Target: UDP-glucose 4-epimerase

Target sequence: MTISGNVSEADWSVSTEVYEAAGGFDCRIRVSHRTPKGVFAHEFKHSRVFATEREAVLEGLREGMVWIELKRANTIHV

Starting minibinder sequence: SLYRAIERKLEEAARLFLEGRDPRRFRRVIRELLRLLRRMLRILAELEEAGGSEEVRALRRRMKYDYSFARAMRRAHEEMENQ

Predicted starting complex, target first:
């Protein structure tokens, strides 16, 4: 069974996909951010391998949302 | 304070999510957490409209993050229960 996480807001989204790997569970994170200049999308693997699927989902969501926060903060700065 | 209540509930929700052993309690805790976050966001929106400080703006951004995270956690929990 593959567990996923998902959060969508008007101008951004994060999704995660958890899969079994050597030593535990990996998390693939997809982020998107819609701006007046266009849509930016990015996919990356979480740097950690987790002991449980639940950890992978939760930490994957955290990481994707940190990326969104940093992206939005950088866009807002003058 | 409301901020500390939110912090405590978020920690409890995350713990219950990770343990995965008490779905009824998780649903109660996440519901209360979302209620507190909505209340905090209303208060912060009013303060920002009334000439809020940089501190108010920064806190509002953080609470929006926590709100989105809590909703995502609830959704993931629901999906796991439907599996």
């Amino acid at each position: 069974m593959t567990i996923s996480g998902n959060v969508s807001e008007a101008d951004w989204s994060v999704s995660t996909e958890v899969y079994e790997a050597a030593g535990g569970f990996d998390c693939r994170i997809r982020v998107s951010h819609r701006t007046p200049k266009g849509v930016f999308a990015h996919e990356f693997k979480h740097s950690r391998v987790f002991a449980t699927e639940r950890e992978a989902v939760l930490e994957g969501l955290r990481e994707g949302m940190v990326w969104i926060e940093l992206k939005r903060a950088n866009t807002i700065h003058v | 304070s409301l901020y500390r209540a939110i912090e405590r509930k978020l920690e409890e929700a995350a713990r219950l999510f990770l343990e995965g052993r008490d779905p009824r309690r998780f649903r109660r805790v996440i519901r209360e957490l979302l209620r507190l976050l909505r209340r905090m966001l209303r208060i912060l929106a009013e303060l920002e409209e009334a000439g809020g400080s940089e501190e108010v703006r920064a806190l509002r951004r953080r609470m929006k993050y926590d709100y989105s995270f809590a909703r995502a956690m609830r959704r993931a929990h629901e999906e796991m229960e439907n599996q």

All structures and binding effects described here are computed predictions, and none has been measured.

## Variant 1: Ala72

With binder alanine 72 changed to valine, the modelled complex seems about as tightly bound as the start. Both side chains rest against target Val7 and Leu61 from helix 3. Elsewhere, binder Phe17 gains contact with target Val57, while binder Ser68 loses its hydrogen bond to target Glu9. The start remains the running best.

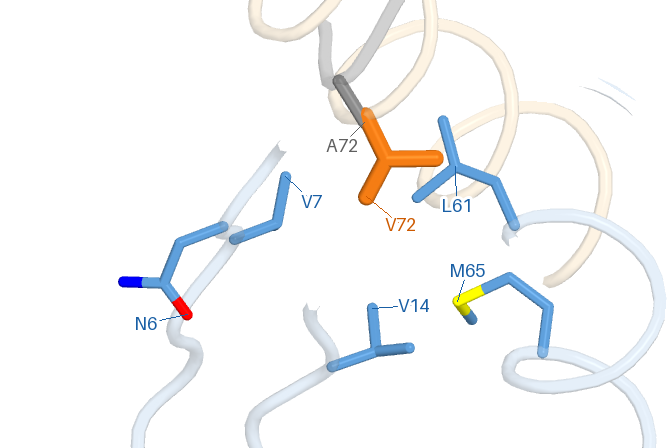
Alanine 72 to valine near target Val7 and Leu61, with the old side chain gray, the new one orange and target residues blue. Throughout, dashed lines are the polar contacts of just the one model drawn; some don't hold up in repeat predictions, and the text doesn't count them.

## Variant 2: Phe17

The edit is phenylalanine 17 to tyrosine, in binder helix 1; relative to the running best, predicted binding deteriorates. Both residues lie against target Arg54 and Leu58 and hydrogen-bond to Arg54 through their own backbone. Tyrosine adds a bond to the backbone of Arg54, while binder Phe69 loses contact with target Leu61. The extra bond may not repay the cost of taking a hydroxyl out of water. Phe17 stays.

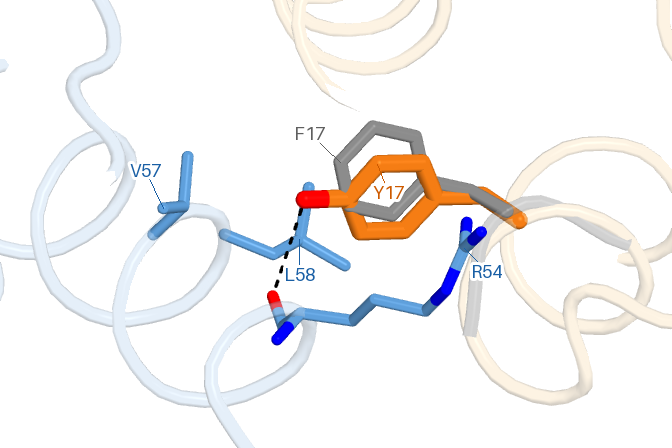
Phenylalanine 17 to tyrosine beside target Arg54, Val57 and Leu58.

## Variant 3: Ser68

If serine 68 in binder helix 3 is changed to asparagine, the prediction is improved binding. The longer amide keeps the hydrogen bond to target Glu9 and the contact with target Trp12, and now also nestles against Glu9. Binder Tyr65 and Arg71 gain hydrogen bonds to the target backbone at Arg62 and Ser8, respectively, and binder Arg75 meets target Asn6, although binder Phe69 leaves target Leu61. Asparagine may help seat the whole helix, and it is carried forward.

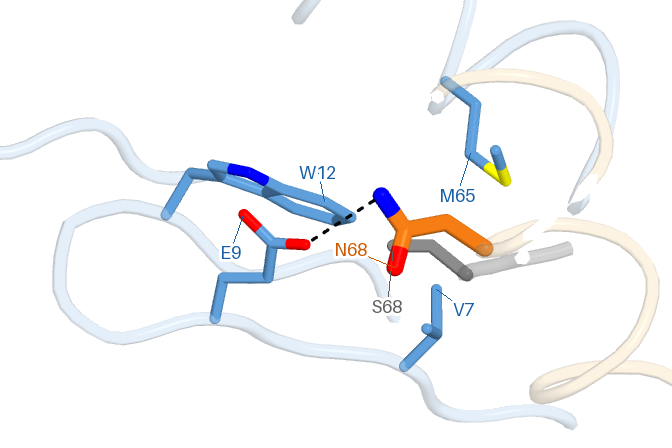
Serine 68 to asparagine beside target Glu9 and Trp12.

## Variant 4: Met80

With binder methionine 80 changed to arginine, computed binding comes out far weaker than for the running best. Methionine, near the end of helix 3, touches target Ile3 and Arg54. The variant cannot be placed reliably on the target, so its contacts are unknown, but a positive charge plausibly sits badly between a hydrocarbon side chain and another arginine. The edit is dropped.

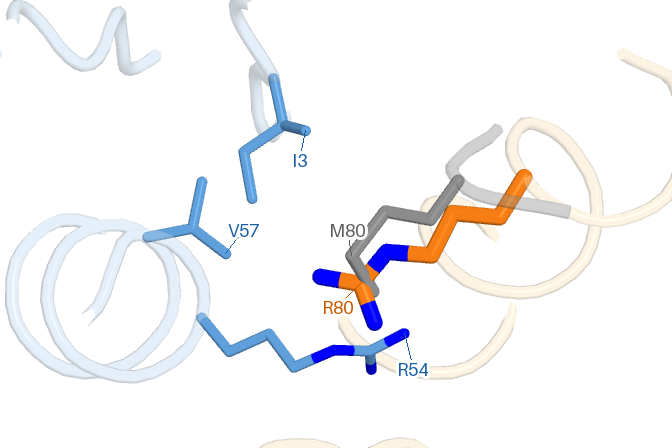
Methionine 80 to arginine, overlaid on the earlier design's pose, with target Ile3 and Arg54.

## Variant 5: Tyr65

Predicted affinity decreases from that of the running best following the edit of binder tyrosine 65 to glutamate. This helix 3 position gives up its contact with target Met65 and its hydrogen bond to the backbone of target Arg62. The new carboxylate lies close to target Glu69, where like charges probably repel. The links from binder Arg71 to target Ser8 and binder Arg75 to target Asn6 also disappear. Glutamate is not kept.

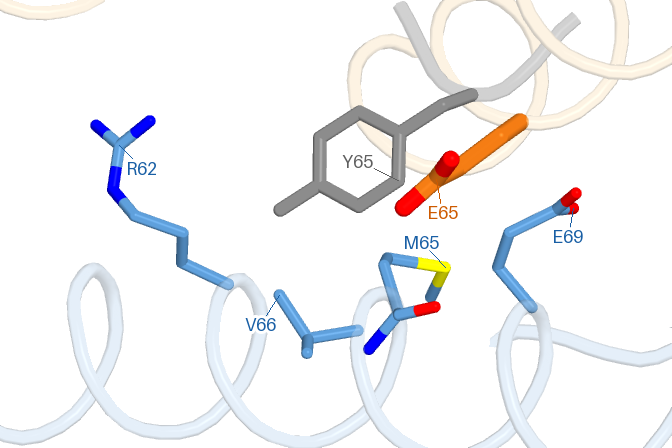
Tyrosine 65 to glutamate among target Arg62, Met65 and Glu69.

## Variant 6: Met80

Binder methionine 80 to isoleucine versus the running best: the predicted advantage goes to the variant. The partners are still target Ile3 and Arg54, so the contacts alone do not explain the gain. A branched, less flexible hydrophobic side chain may give up less freedom on binding. Ile80 joins Asn68 in the running best.

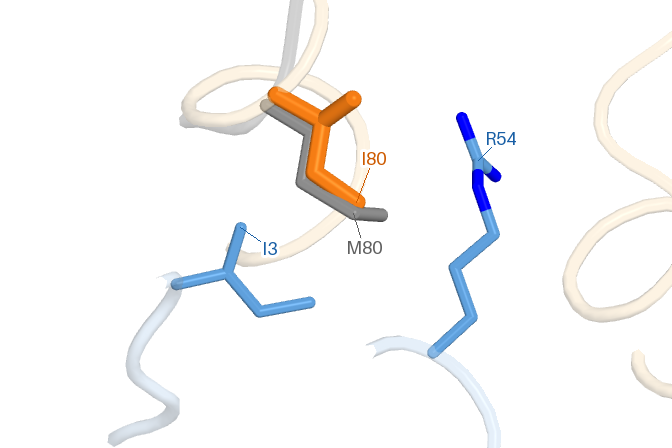
Methionine 80 to isoleucine beside target Ile3 and Arg54.

## Variant 7: Gln83

With glutamine 83 changed to tryptophan at the binder's C-terminus, the modelled complex seems more loosely bound. Glutamine touches target Met1, whereas the indole spreads across Met1, Thr2 and Ile3, and binder Asn68 gains contact with target Met65. These additions do not account for the decline, though a large ring at a chain end may remain partly exposed to water. Gln83 stays.

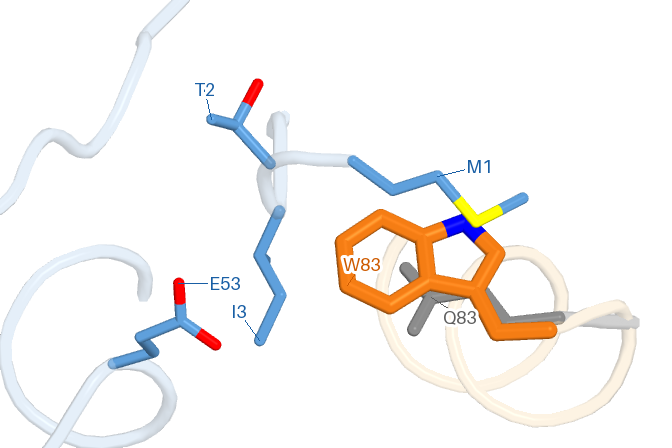
Glutamine 83 to tryptophan near target Met1, Thr2 and Ile3.

## Variant 8: Phe17

The edit is binder phenylalanine 17 to valine; relative to the running best, predicted binding deteriorates sharply. The phenyl ring spans target Arg54, Val57 and Leu58, and without it no dependable bound arrangement emerges. Valine is hydrophobic too, but probably too short to cover this patch. The edit is set aside.

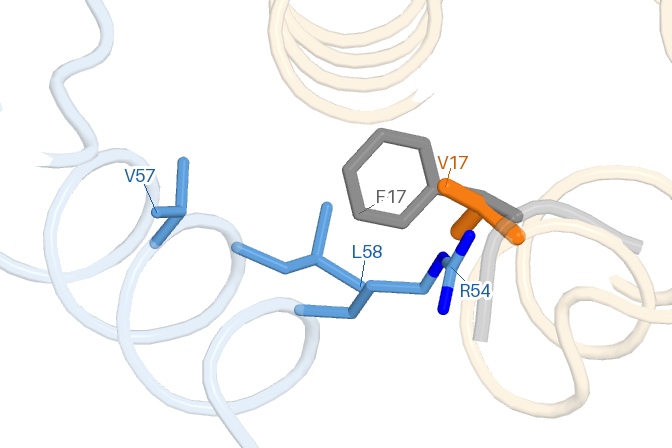
Phenylalanine 17 to valine with target Arg54, Val57 and Leu58.

## Variant 9: Tyr65

If binder tyrosine 65 is changed to phenylalanine, the computed verdict for binding is improvement. Removing the hydroxyl ends the hydrogen bond to the backbone of target Arg62, but the ring keeps target Met65 and also reaches Val66 and Glu69. Settling against this largely nonpolar stretch of helix appears to be worth more than the bond. Phe65 is carried forward with Asn68 and Ile80.

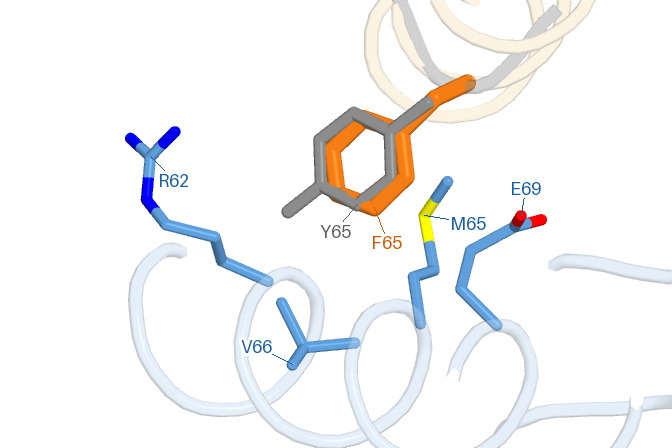
Tyrosine 65 to phenylalanine among target Arg62, Met65, Val66 and Glu69.

## Variant 10: Leu18

With leucine 18 in binder helix 1 changed to phenylalanine, predicted binding comes out much weaker than for the running best. Both residues contact target Arg54, Glu55 and Leu58, which leaves the loss unexplained. The larger, flat ring may fit this spot less comfortably than leucine does. Leu18 stays.

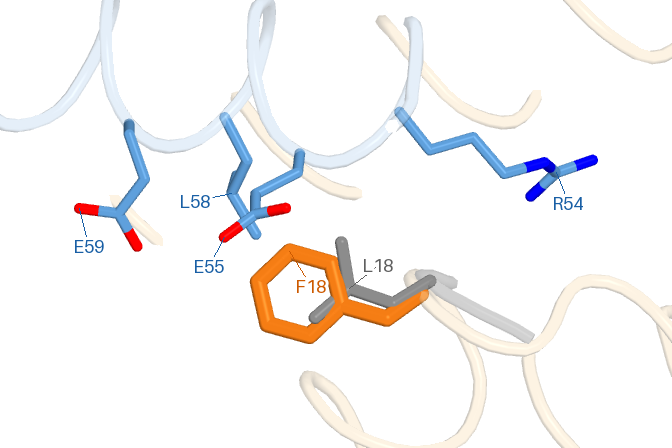
Leucine 18 to phenylalanine beside target Arg54, Glu55 and Leu58.

## Variant 11: Leu18

Computed affinity falls below that of the running best following the edit of binder leucine 18 to aspartate. The smaller side chain only grazes target Arg54, Glu55 and Leu58, although binder Phe69 regains target Leu61. Lost hydrophobic packing is a likely cause, and a negative charge near target Glu55 may add to it. The edit is dropped.

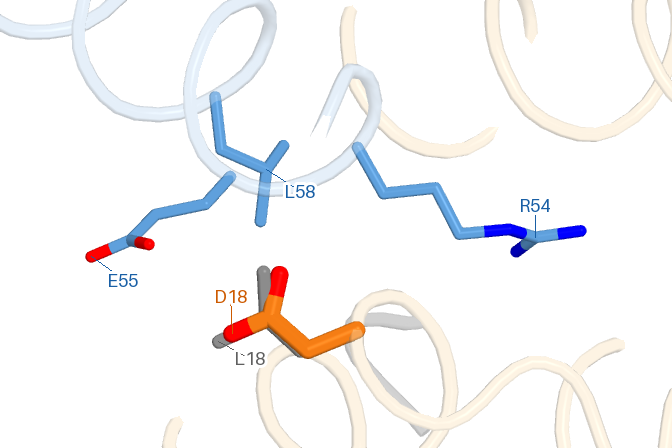
Leucine 18 to aspartate near target Arg54, Glu55 and Leu58.

## Variant 12: Ala76

Alanine 76 to valine, in binder helix 3, versus the running best: predicted binding is roughly tied. Alanine only brushes target Ser4, while valine reaches target Val57. Meanwhile binder Glu79 loses its hydrogen bond to target Ser4, so gain and loss may cancel. The running best keeps Ala76.

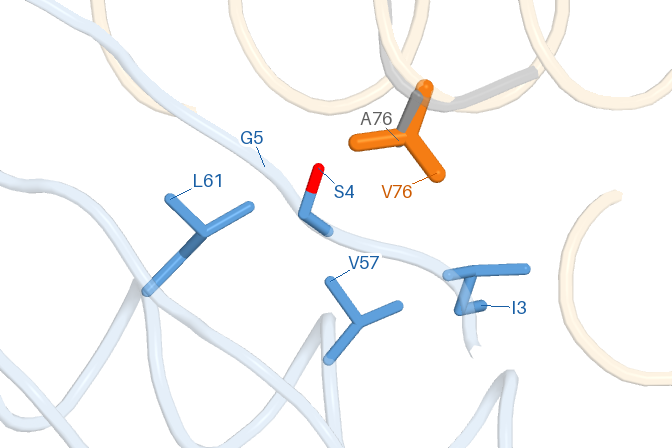
Alanine 76 to valine near target Ser4 and Val57.

## Variant 13: Phe17

With binder phenylalanine 17 changed to aspartate, the modelled complex seems far more loosely bound. No trustworthy placement of the binder is found. Aspartate could in principle pair with target Arg54, but it presumably cannot replace the ring against target Val57 and Leu58. Together with the tyrosine and valine results, this suggests a need for a large, wholly nonpolar side chain. Phe17 is retained.

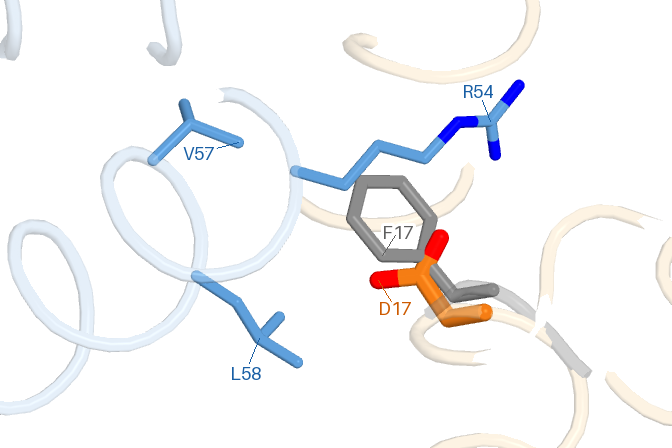
Phenylalanine 17 to aspartate, overlaid on the earlier design's pose, with target Arg54, Val57 and Leu58.

## Variant 14: Phe69

The edit is phenylalanine 69 to tryptophan, in binder helix 3; against the running best, predicted binding worsens. Either ring lies on target Leu58, Arg62 and Met65. Binder Lys64 gains a salt bridge to target Glu9 and binder Phe65 meets target Arg62, so the contacts give no clear reason. The indole may be too bulky here, and Phe69 stays.

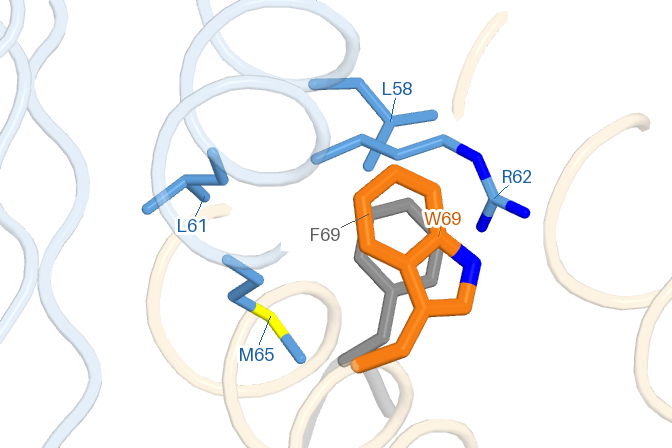
Phenylalanine 69 to tryptophan among target Leu58, Arg62 and Met65.

## Variant 15: Ala72

If binder alanine 72 is changed to serine, the expected result is severely impaired binding. The neighbors are unchanged, target Val7 and Leu61, but neither side chain can hydrogen-bond to a hydroxyl. Since valine is tolerated here, polarity is a likelier cause than size. Serine is not kept.

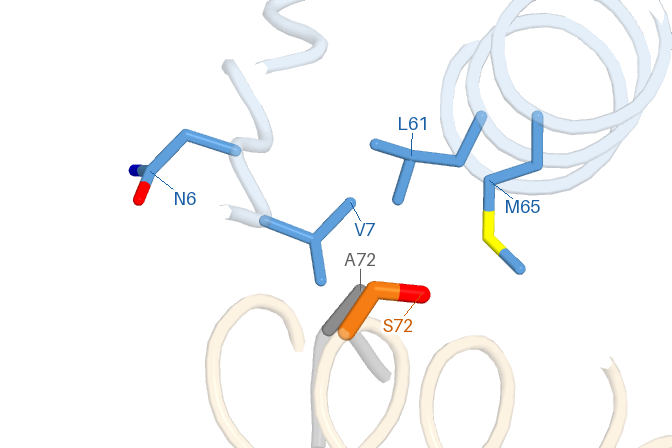
Alanine 72 to serine beside target Val7 and Leu61.

## Variant 16: Phe65

With binder phenylalanine 65 changed to isoleucine, computed binding comes out far weaker than for the running best. Isoleucine touches target Glu69 but misses Met65 and Val66. Binder Asn68 also loses its hold on target Glu9, and binder Phe69 trades target Met65 for Leu61. Binder Arg71 gains contact with target Val7 and a salt bridge to Glu9, apparently too little to compensate. The ring's reach may help position this part of helix 3, and Phe65 stays.

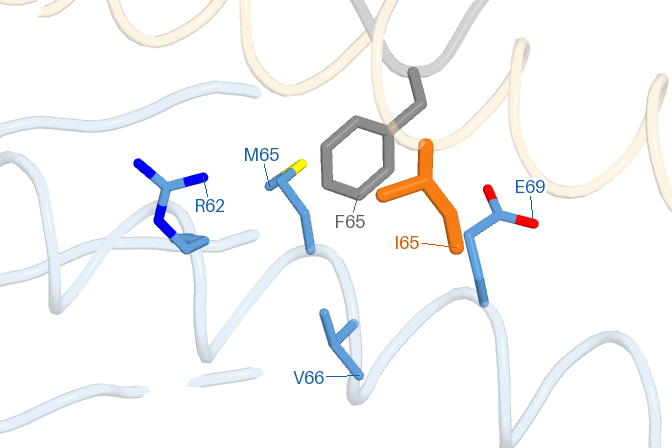
Phenylalanine 65 to isoleucine near target Met65, Val66 and Glu69.

## Overall best

The best design is variant 9, which combines serine 68 to asparagine, methionine 80 to isoleucine and tyrosine 65 to phenylalanine. It is predicted to bind far better than the start, and its interface is modelled with confidence.

Final sequence: SLYRAIERKLEEAARLFLEGRDPRRFRRVIRELLRLLRRMLRILAELEEAGGSEEVRALRRRMKFDYNFARAMRRAHEEIENQ

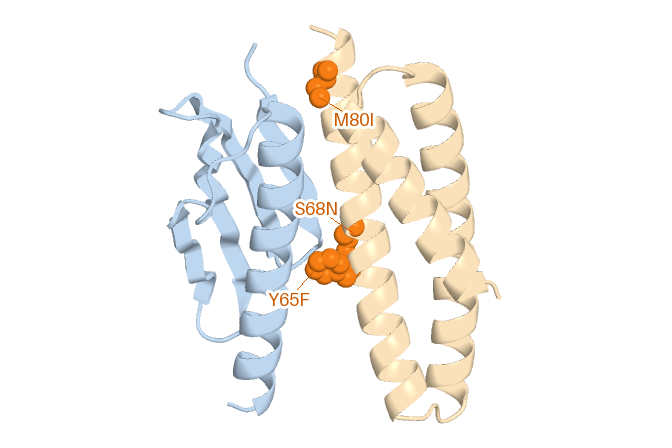
The final complex, with the target pale blue, the binder pale orange and the side chains that differ from the start as orange spheres.

## What this target wants

The predictions favor well-fitted nonpolar side chains along the target's helical surface from Arg54 to Glu69. On binder helix 1, that means phenylalanine at 17 and leucine at 18, both against target Arg54 and Leu58. On helix 3, it means phenyl rings at 65 and 69 around target Met65, a small nonpolar residue at 72 facing target Val7 and Leu61, and isoleucine at 80 against target Ile3 and Arg54. Binder position 68 supplies a polar link to target Glu9, with asparagine preferred to serine. Valine is tolerated at binder positions 72 and 76 but brings no clear gain.

In the binder, the predictions disfavor acidic residues at 17, 18 and 65, arginine at 80, and hydroxyls at 17, 65 and 72. They also argue against replacing the rings at 17 and 65 with smaller branched side chains, and against bulkier aromatics at 18, 69 and 83, even where these add contacts.